Client: A tyrosine on a target helix sits in the middle of this site, with a nanobody modelled against it.

The target is acylphosphatase from Bacteroidota: MLRHYNITVKGRVQGVAFRFNAQAEASKLDLTGYVKNLADGDVYIEAEGDEEKINKFINWCYVGPRLAQVQEVIAEESETKGFQTFELKR

The starting nanobody is: QVQLQESGGGLVQAGGSLRLSCAASGSITSDDVMGWYRQAPGKQREFVAISYLDLIKYAGSVKGRFTISRDNAKNTVYLQMNSLEPEDTAVYYCNVVLNFRRYWGQGTQVTVSA

Predicted complex (target, then binder):
């Protein structure tokens, strides 16, 4: 069943290749959506796909790439939007 | 729901070692995220160490001195803390991420005297 989660990643998460690695991880899990940096220093993600695969993706977000220091991950379910790819946004 | 109980905190002199344990009341697998955070007085809770599958990460300030490990058969995660410094003084919180939610223990005090 297709699910949608809004994900906010807080911590030392920008400038550490978070978006690039998030796109790679989401693609491996067959998720669609996007990842972007927010002006407040957070990384924001919308992810759609199978709920079990979204859970695995969120668990990865708590770890992040090697140089990231993740303080908090906030995930909230929302309405599906029908994303076709997983985009890295500026 | 998961209940977490930390133990092993205490008072230690600089240069000393402590081993923290965190026992989870529920069934925890290697697919669950387990970690340690700490909070010093007047500061925000900060990341210390995290374990997920084969992935292990440490905060830069503790890398080389602290080691996270887990015993999944006992639903327990450990934090071995060596070469302790006064700046490591904090309440140490165990956490687990399960079903999209993070659960916290009550914390255990670590105090490192000069």
């Amino acid at each position: 069943m297709l699910r949608h989660y809004n994900i906010t990643v807080k911590g030392r998460v920008q400038g550490v290749a978070f978006r690039f690695n998030a796109q790679a991880e989401a693609s491996k899990l067959d998720l669609t959506g996007y990842v972007k940096n927010l002006a407040d220093g957070d990384v924001y993600i919308e992810a759609e796909g199978d709920e079990e695969k979204i859970n695995k993706f969120i668990n990865w977000c708590y770890v992040g790439p090697r140089l990231a220091q993740v303080q908090e991950v906030i995930a909230e379910e929302s309405e599906t939007k029908g994303f076709q790819t997983f985009e890295l946004k500026r | 729901q998961v209940q977490l109980q930390e133990s092993g905190g205490g008072l230690v002199q600089a240069g000393g070692s402590l081993r923290l344990s965190c026992a989870a009341s529920g069934s925890i697998t290697s697919d669950d995220v387990m970690g340690w955070y700490r909070q010093a007085p007047g500061k925000q809770r900060e990341f210390v160490a995290i374990s997920y599958l084969d992935l292990i990460k440490y905060a830069g300030s503790v890398k080389g001195r602290f080691t996270i490990s887990r015993d999944n058969a006992k639903n327990t995660v450990y934090l071995q803390m060596n070469s302790l410094e006064p700046e490591d003084t904090a309440v140490y919180y165990c956490n687990v991420v399960l079903n999209f939610r993070r659960y916290w223990g009550q914390g255990t005090q670590v105090t490192v005297s000069a």

Consultant: That is target Tyr62, flanked on its helix by Asn59 and Val63, with a loop and a strand following. Numbering is sequential along each chain, with no antibody scheme. Every structure here is computed, and every effect comes from comparing predicted interfaces, with nothing measured.

Client: What does Asp31→Ser/Ile50→Val do to the binder?

Consultant: It ranks about level with the starting design, which remains the baseline. In CDR1, serine keeps the backbone hydrogen bond to target Asn59. In CDR2, the shorter valine still meets target Val63 but no longer reaches Tyr62, at no evident cost in this pair.

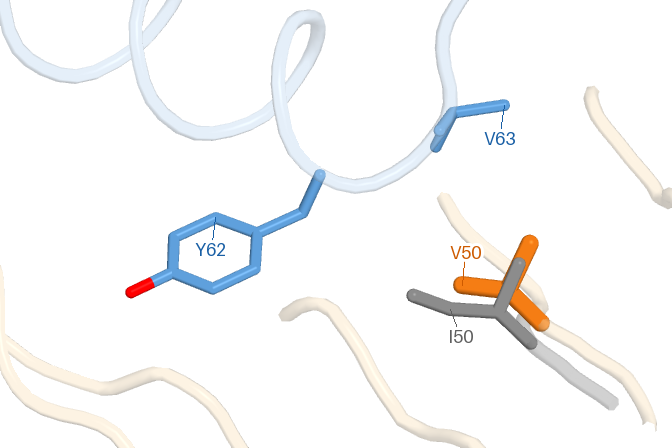
Ile50→Val is shown by target Tyr62 and Val63, with the old side chain gray, the new one orange and target residues blue. Throughout, dashed lines are the polar contacts of just the one model drawn; the text follows the consensus of the predictions, so the two can differ.

Client: And Tyr52→Asn?

Consultant: That mutant ranks far worse. The CDR2 tyrosine lies against target Asn59, Trp60 and Val63, and with asparagine the binder has no reliable placement. A small polar side chain probably cannot replace the broad ring on this stretch of helix.

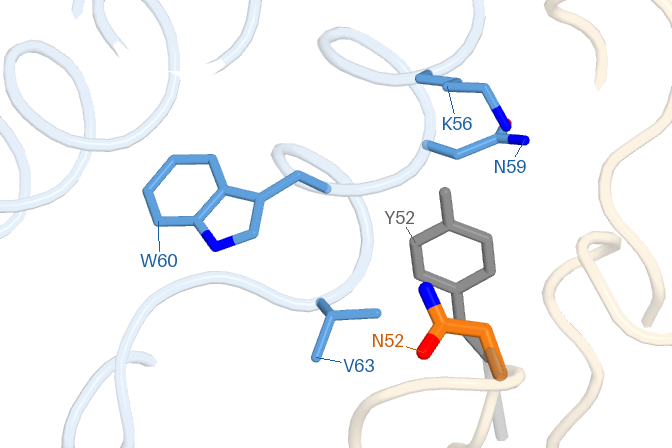
Tyr52→Asn is shown with target Lys56, Asn59, Trp60 and Val63.

Client: How does Lys57→Trp/Phe100→Val fare?

Consultant: The calculation strongly disfavors it. Binder Lys57 in CDR2 hydrogen-bonds to the backbone of target Val63, Pro65 and Ala68, while Phe100 in CDR3 nestles among target Tyr5, Glu51, Ile54, Asn55 and Ile58. The mutant's position is too uncertain for new contacts to be read. Losing either the amine or the ring could be responsible.

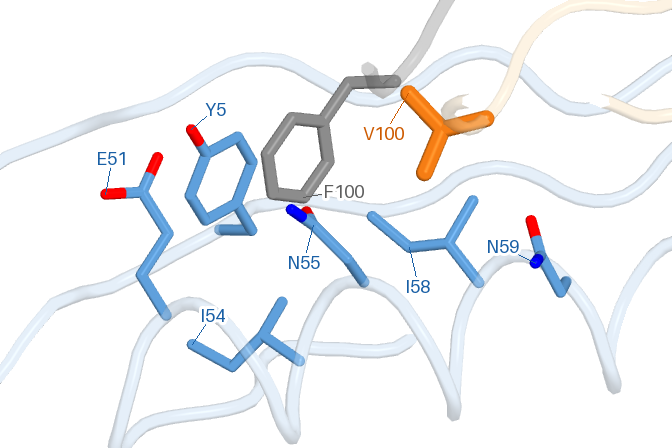
Phe100→Val appears among target Tyr5, Glu51, Ile54, Asn55, Ile58 and Asn59.

Client: What about Asp31→Thr alone?

Consultant: The ranking hardly moves, so the baseline stands. Threonine makes the same backbone hydrogen bond to target Asn59 as aspartate and serine, which suggests that this contact needs no particular side chain.

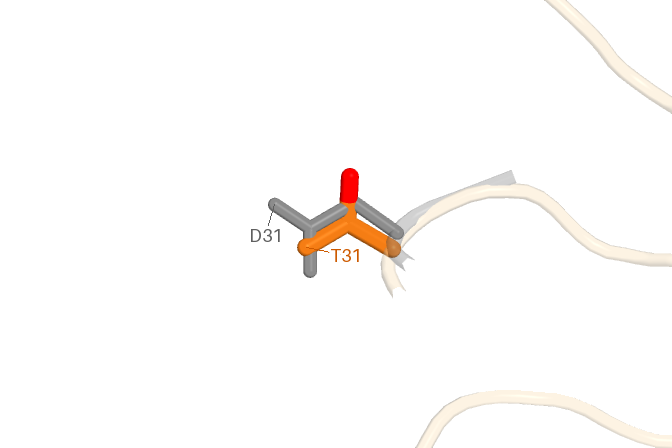
Asp31→Thr is shown with no target residue near enough to draw.

Client: What happens with Arg102→Ala?

Consultant: It is predicted to improve binding and becomes the baseline. The CDR3 arginine leans on target Tyr62 and hydrogen-bonds to the backbone of Gln71, whereas alanine only grazes Tyr62. Binder Tyr37 also loses its bond to the backbone of target Val70. These losses do not explain the gain, though a long, charged side chain may be awkward to accommodate here.

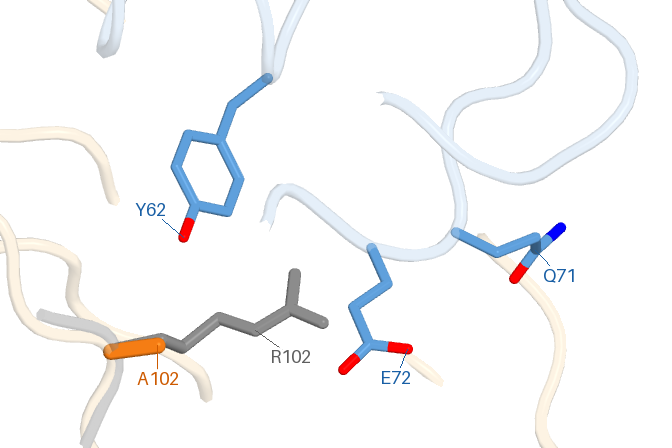
Arg102→Ala is shown beside target Tyr62, Gln71 and Glu72.

Client: With Ala102 in place, what does Val33→Pro/Tyr52→Trp do?

Consultant: This mutant ranks better, and both mutations carry forward. Tryptophan covers target Asn59, Trp60 and Val63 as tyrosine does, perhaps more fully. Proline in CDR1 keeps valine's contact with target Asn59, gives up Tyr62 and may stiffen the loop.

Elsewhere, binder Ala102 settles against target Tyr62 and makes a backbone hydrogen bond to it, framework Phe47 meets target Gln69, and binder Leu55 leaves target Val63. This comparison cannot divide the credit between the mutations.

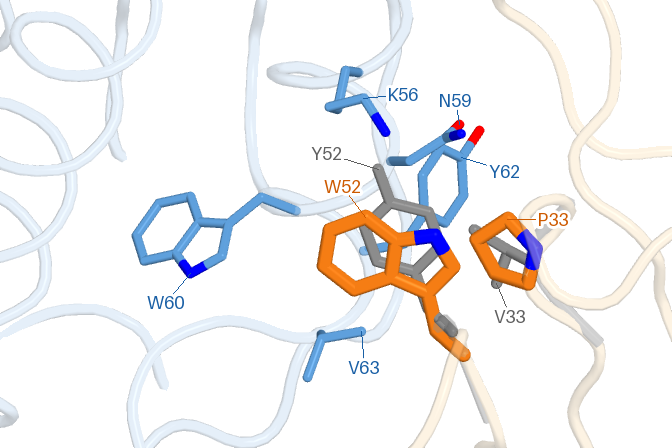
Tyr52→Trp and Val33→Pro appear with target Lys56, Asn59, Trp60, Tyr62 and Val63.

Client: And Trp52→Phe/Phe100→Val?

Consultant: It ranks worse than the baseline. Phenylalanine at 52 touches the same target residues as tryptophan, but valine at 100 loses target Glu51 and Ile54. Binder Ala102 also loses its backbone bond to target Tyr62. An underfilled patch around position 100 is a plausible cause, although the smaller ring at 52 may contribute.

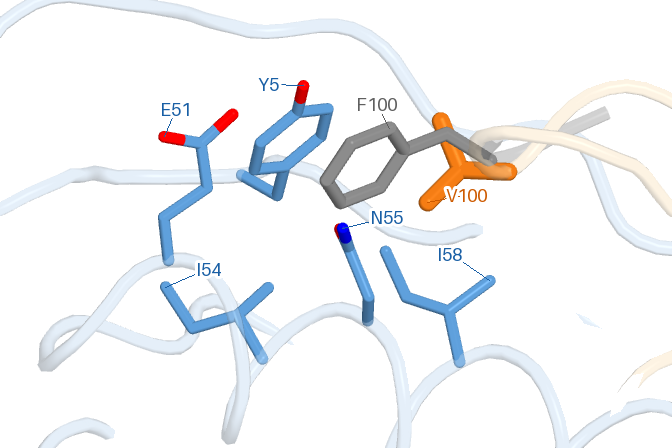
Phe100→Val is shown against target Tyr5, Glu51, Ile54, Asn55 and Ile58.

Client: Where does Asp31→Glu/Ile50→Phe land?

Consultant: It is predicted to impair binding severely. In this baseline, binder Asp31 has a salt bridge with target Lys56, which glutamate fails to keep. Phenylalanine meets target Tyr62 and Val63 just as isoleucine does, but binder Phe47 loses a backbone hydrogen bond to target Gln71. The bulkier ring may nudge the framework away from that strand.

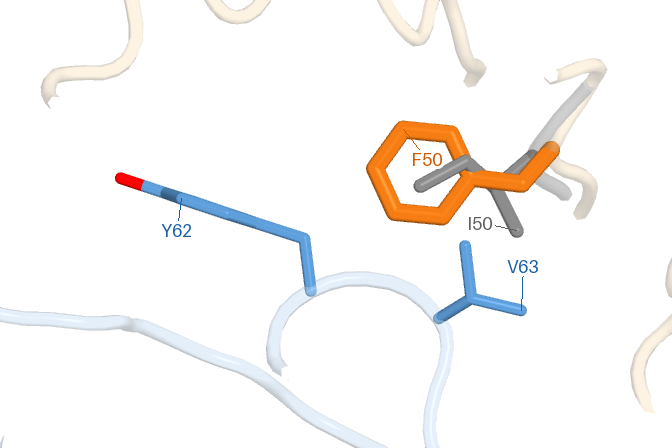
Ile50→Phe is shown next to target Tyr62 and Val63.

Client: What comes of Phe100→Leu/Ala102→Leu?

Consultant: The calculation disfavors the pair. Leu100 retains target Asn55 and Ile58 but loses Tyr5, Glu51 and Ile54, and Leu102 touches target Tyr62 without alanine's backbone bond. Binder Tyr37 regains its bond to target Val70, but binder Phe47 loses its bond to target Gln71 and binder Ile50 leaves Tyr62. Less coverage at 100 and more bulk at 102 may together shift the fit.

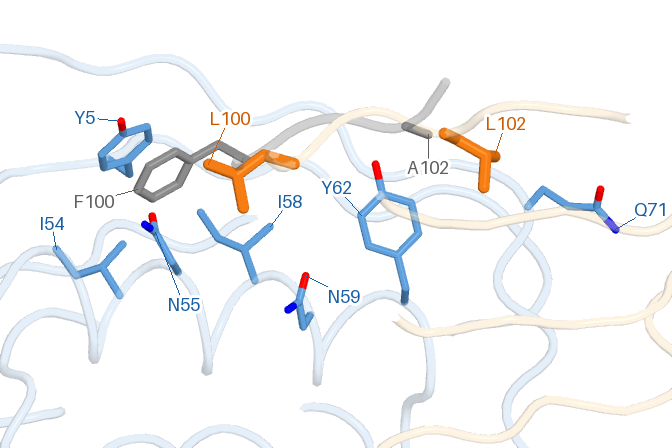
Phe100→Leu and Ala102→Leu appear with target Tyr5, Ile54, Asn55, Ile58, Asn59, Tyr62 and Gln71.

Client: How about Pro33→His/Phe100→Ser?

Consultant: That ranks far worse. Histidine hydrogen-bonds to target Asn59 and touches Tyr62, and serine hydrogen-bonds to target Asn55. Yet of the phenylalanine's packing partners, serine rests only against Tyr5, and binder Asp31 and Ala102 lose their backbone bonds to the target. New polar contacts apparently do not repay the lost nonpolar burial.

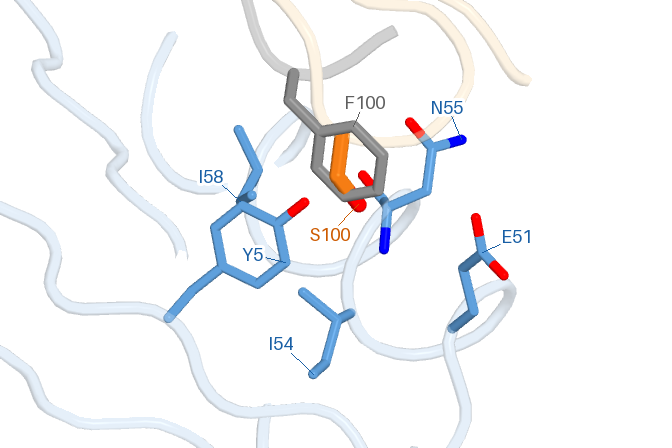
Phe100→Ser is shown among target Tyr5, Glu51, Ile54, Asn55 and Ile58.

Client: What is the prediction for Val97→Trp/Ala102→Met?

Consultant: It is heavily disfavored by the calculation. Val97 in CDR3 touches only target Tyr62, whereas tryptophan also reaches Ile58, Asn59, Val73 and Ala75. Methionine adds target Glu72. However, the backbone bonds from binder position 102 to target Tyr62 and from binder Phe47 to target Gln71 disappear. The wider contact may reflect crowding around the tyrosine.

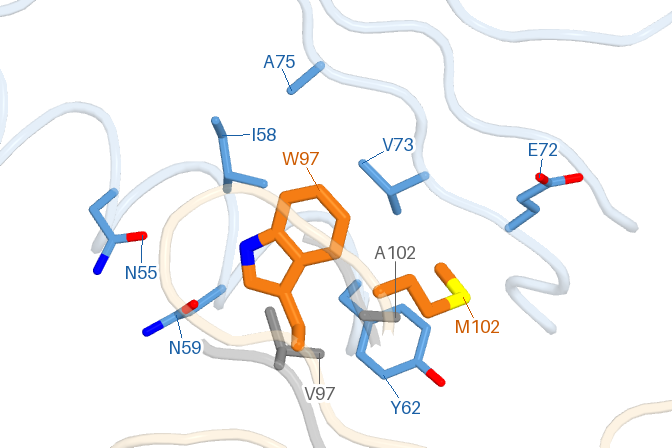
Val97→Trp and Ala102→Met appear with target Asn55, Ile58, Asn59, Tyr62, Glu72, Val73 and Ala75.

Client: And Pro33→Leu/Phe100→Leu?

Consultant: This mutant ranks worse. Here Leu100 keeps all of the phenylalanine's partners and adds a backbone bond to target Asn55, while Leu33 reaches target Tyr62 as well as Asn59. Binder Ile50 and Trp52 both lose target Val63, though, and binder Phe47 leaves target Gln69. The cost may therefore lie in how CDR2 and the framework are seated.

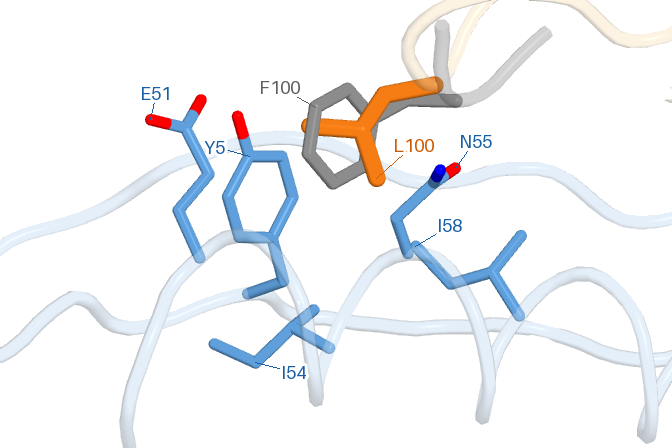
Phe100→Leu is shown with target Tyr5, Glu51, Ile54, Asn55 and Ile58.

Client: What does Asp32→Met/Phe100→Met give?

Consultant: The calculation favors it, and it becomes the baseline. Met100 spans the same target patch as phenylalanine and adds a backbone bond to target Asn55, although binder Ala102 loses its bond to target Tyr62. A long, flexible, nonpolar chain may mold well to this surface. Still, Leu100 makes the same contacts in the previous mutant, so they are not the whole explanation. Position 32 has no lasting target contact before or after, but removing its charge could matter indirectly.

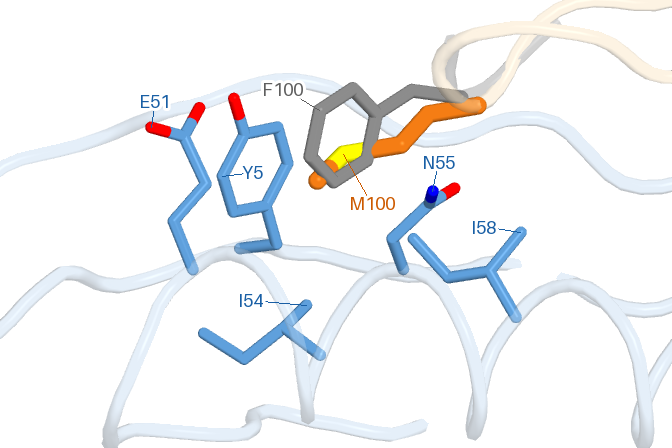
Phe100→Met is shown against target Tyr5, Glu51, Ile54, Asn55 and Ile58.

Client: What about Pro33→Val, restoring the starting residue?

Consultant: It is predicted to impair binding, so proline stays. Valine keeps target Asn59 and adds Tyr62, while binder Ala102 loses touch with that tyrosine and binder Leu55 returns to target Val63. This mutant isolates a benefit from proline, perhaps from shaping the loop or leaving room around Tyr62.

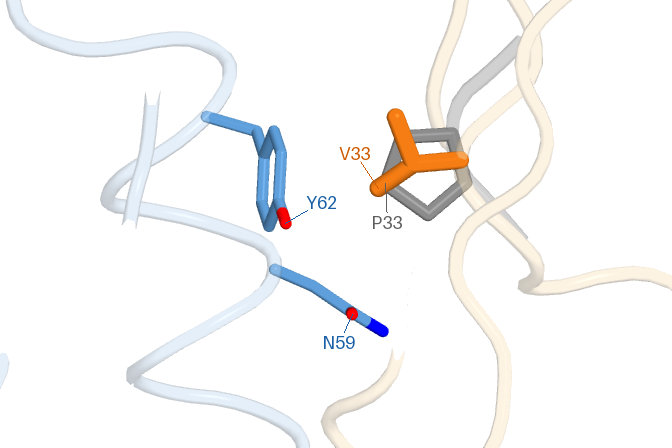
Pro33→Val appears beside target Asn59 and Tyr62.

Client: How does Ser30→Pro/Leu55→Val compare?

Consultant: It ranks about the same and is not carried forward. Neither residue at binder position 30 holds a target contact. Nor does Leu55 in this baseline, and valine merely brushes target Val63. Both positions seem peripheral.

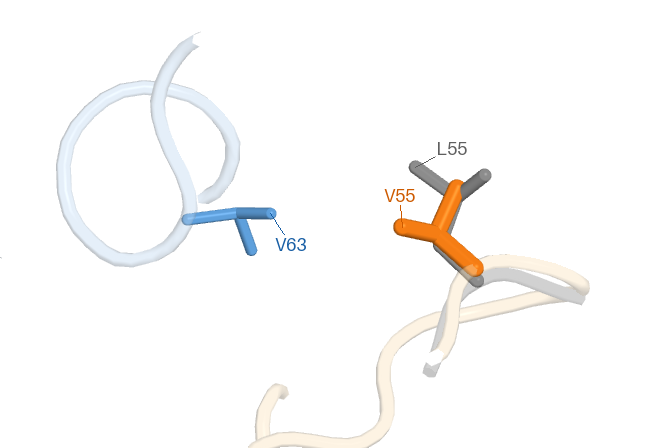
Leu55→Val is shown near target Val63.

Client: And Asp31→Gln/Lys57→Arg?

Consultant: Predicted binding is essentially unchanged, and the baseline holds. Glutamine preserves the backbone bond to target Asn59. Arginine trades lysine's bonds to the backbone of target Val63, Pro65 and Ala68 for a bond to that of Gly64, and lies along Val63 and Arg66. Either positively charged donor seems to suit the carbonyls where the helix ends.

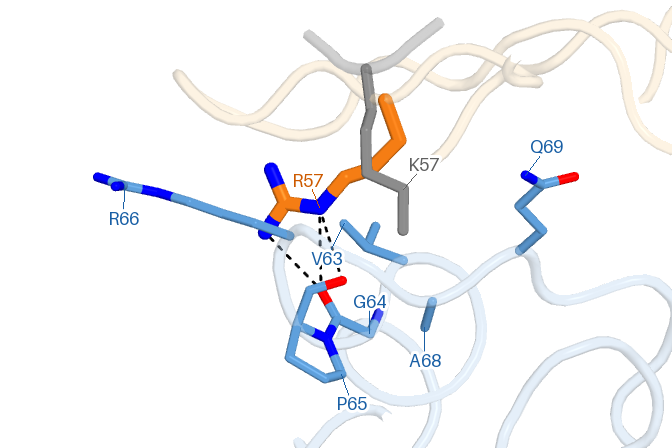
Lys57→Arg appears with target Val63, Gly64, Pro65, Arg66, Ala68 and Gln69.

Client: Which design ranks best overall?

Consultant: The one carrying Asp32→Met/Val33→Pro/Tyr52→Trp/Phe100→Met/Arg102→Ala. It ranks far better than the start, and its interface is predicted with confidence, though whether it really binds is unknown.

Its sequence is: QVQLQESGGGLVQAGGSLRLSCAASGSITSDMPMGWYRQAPGKQREFVAISWLDLIKYAGSVKGRFTISRDNAKNTVYLQMNSLEPEDTAVYYCNVVLNMRAYWGQGTQVTVSA

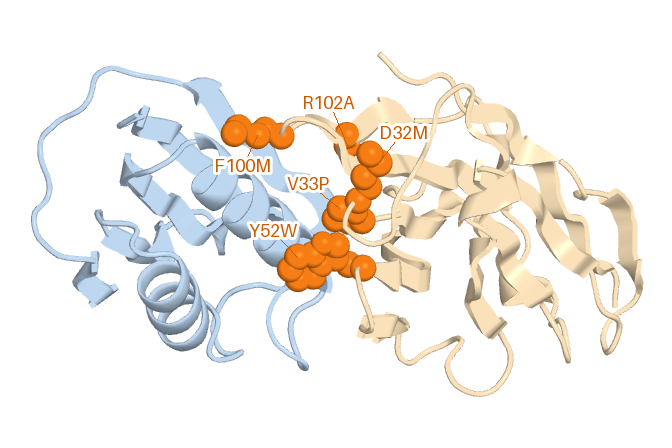
The whole final complex is shown with the target pale blue, the binder pale orange and the side chains that differ from the start as orange spheres.

Client: So what does this target want from a binder?

Consultant: The predictions favor nonpolar cover along its helix. That means a large aromatic at binder position 52 over target Asn59, Trp60 and Val63, and methionine or phenylalanine at 100 in the patch around target Tyr5, Ile54 and Ile58. Around target Tyr62 they favor modest side chains, namely binder Ile50, Val97 and Ala102, with proline at 33. Lysine or arginine at 57 serves the target backbone at the helix end, while position 31 bonds through its own backbone and accepts several polar residues.

They disfavor asparagine at 52, valine at 33 and arginine at 102. Shorter side chains at 100 and extra bulk at 50, 97 or 102 also look best avoided, though that evidence comes only from paired mutations. Added contacts are no guarantee of better predicted binding, especially when they displace existing ones.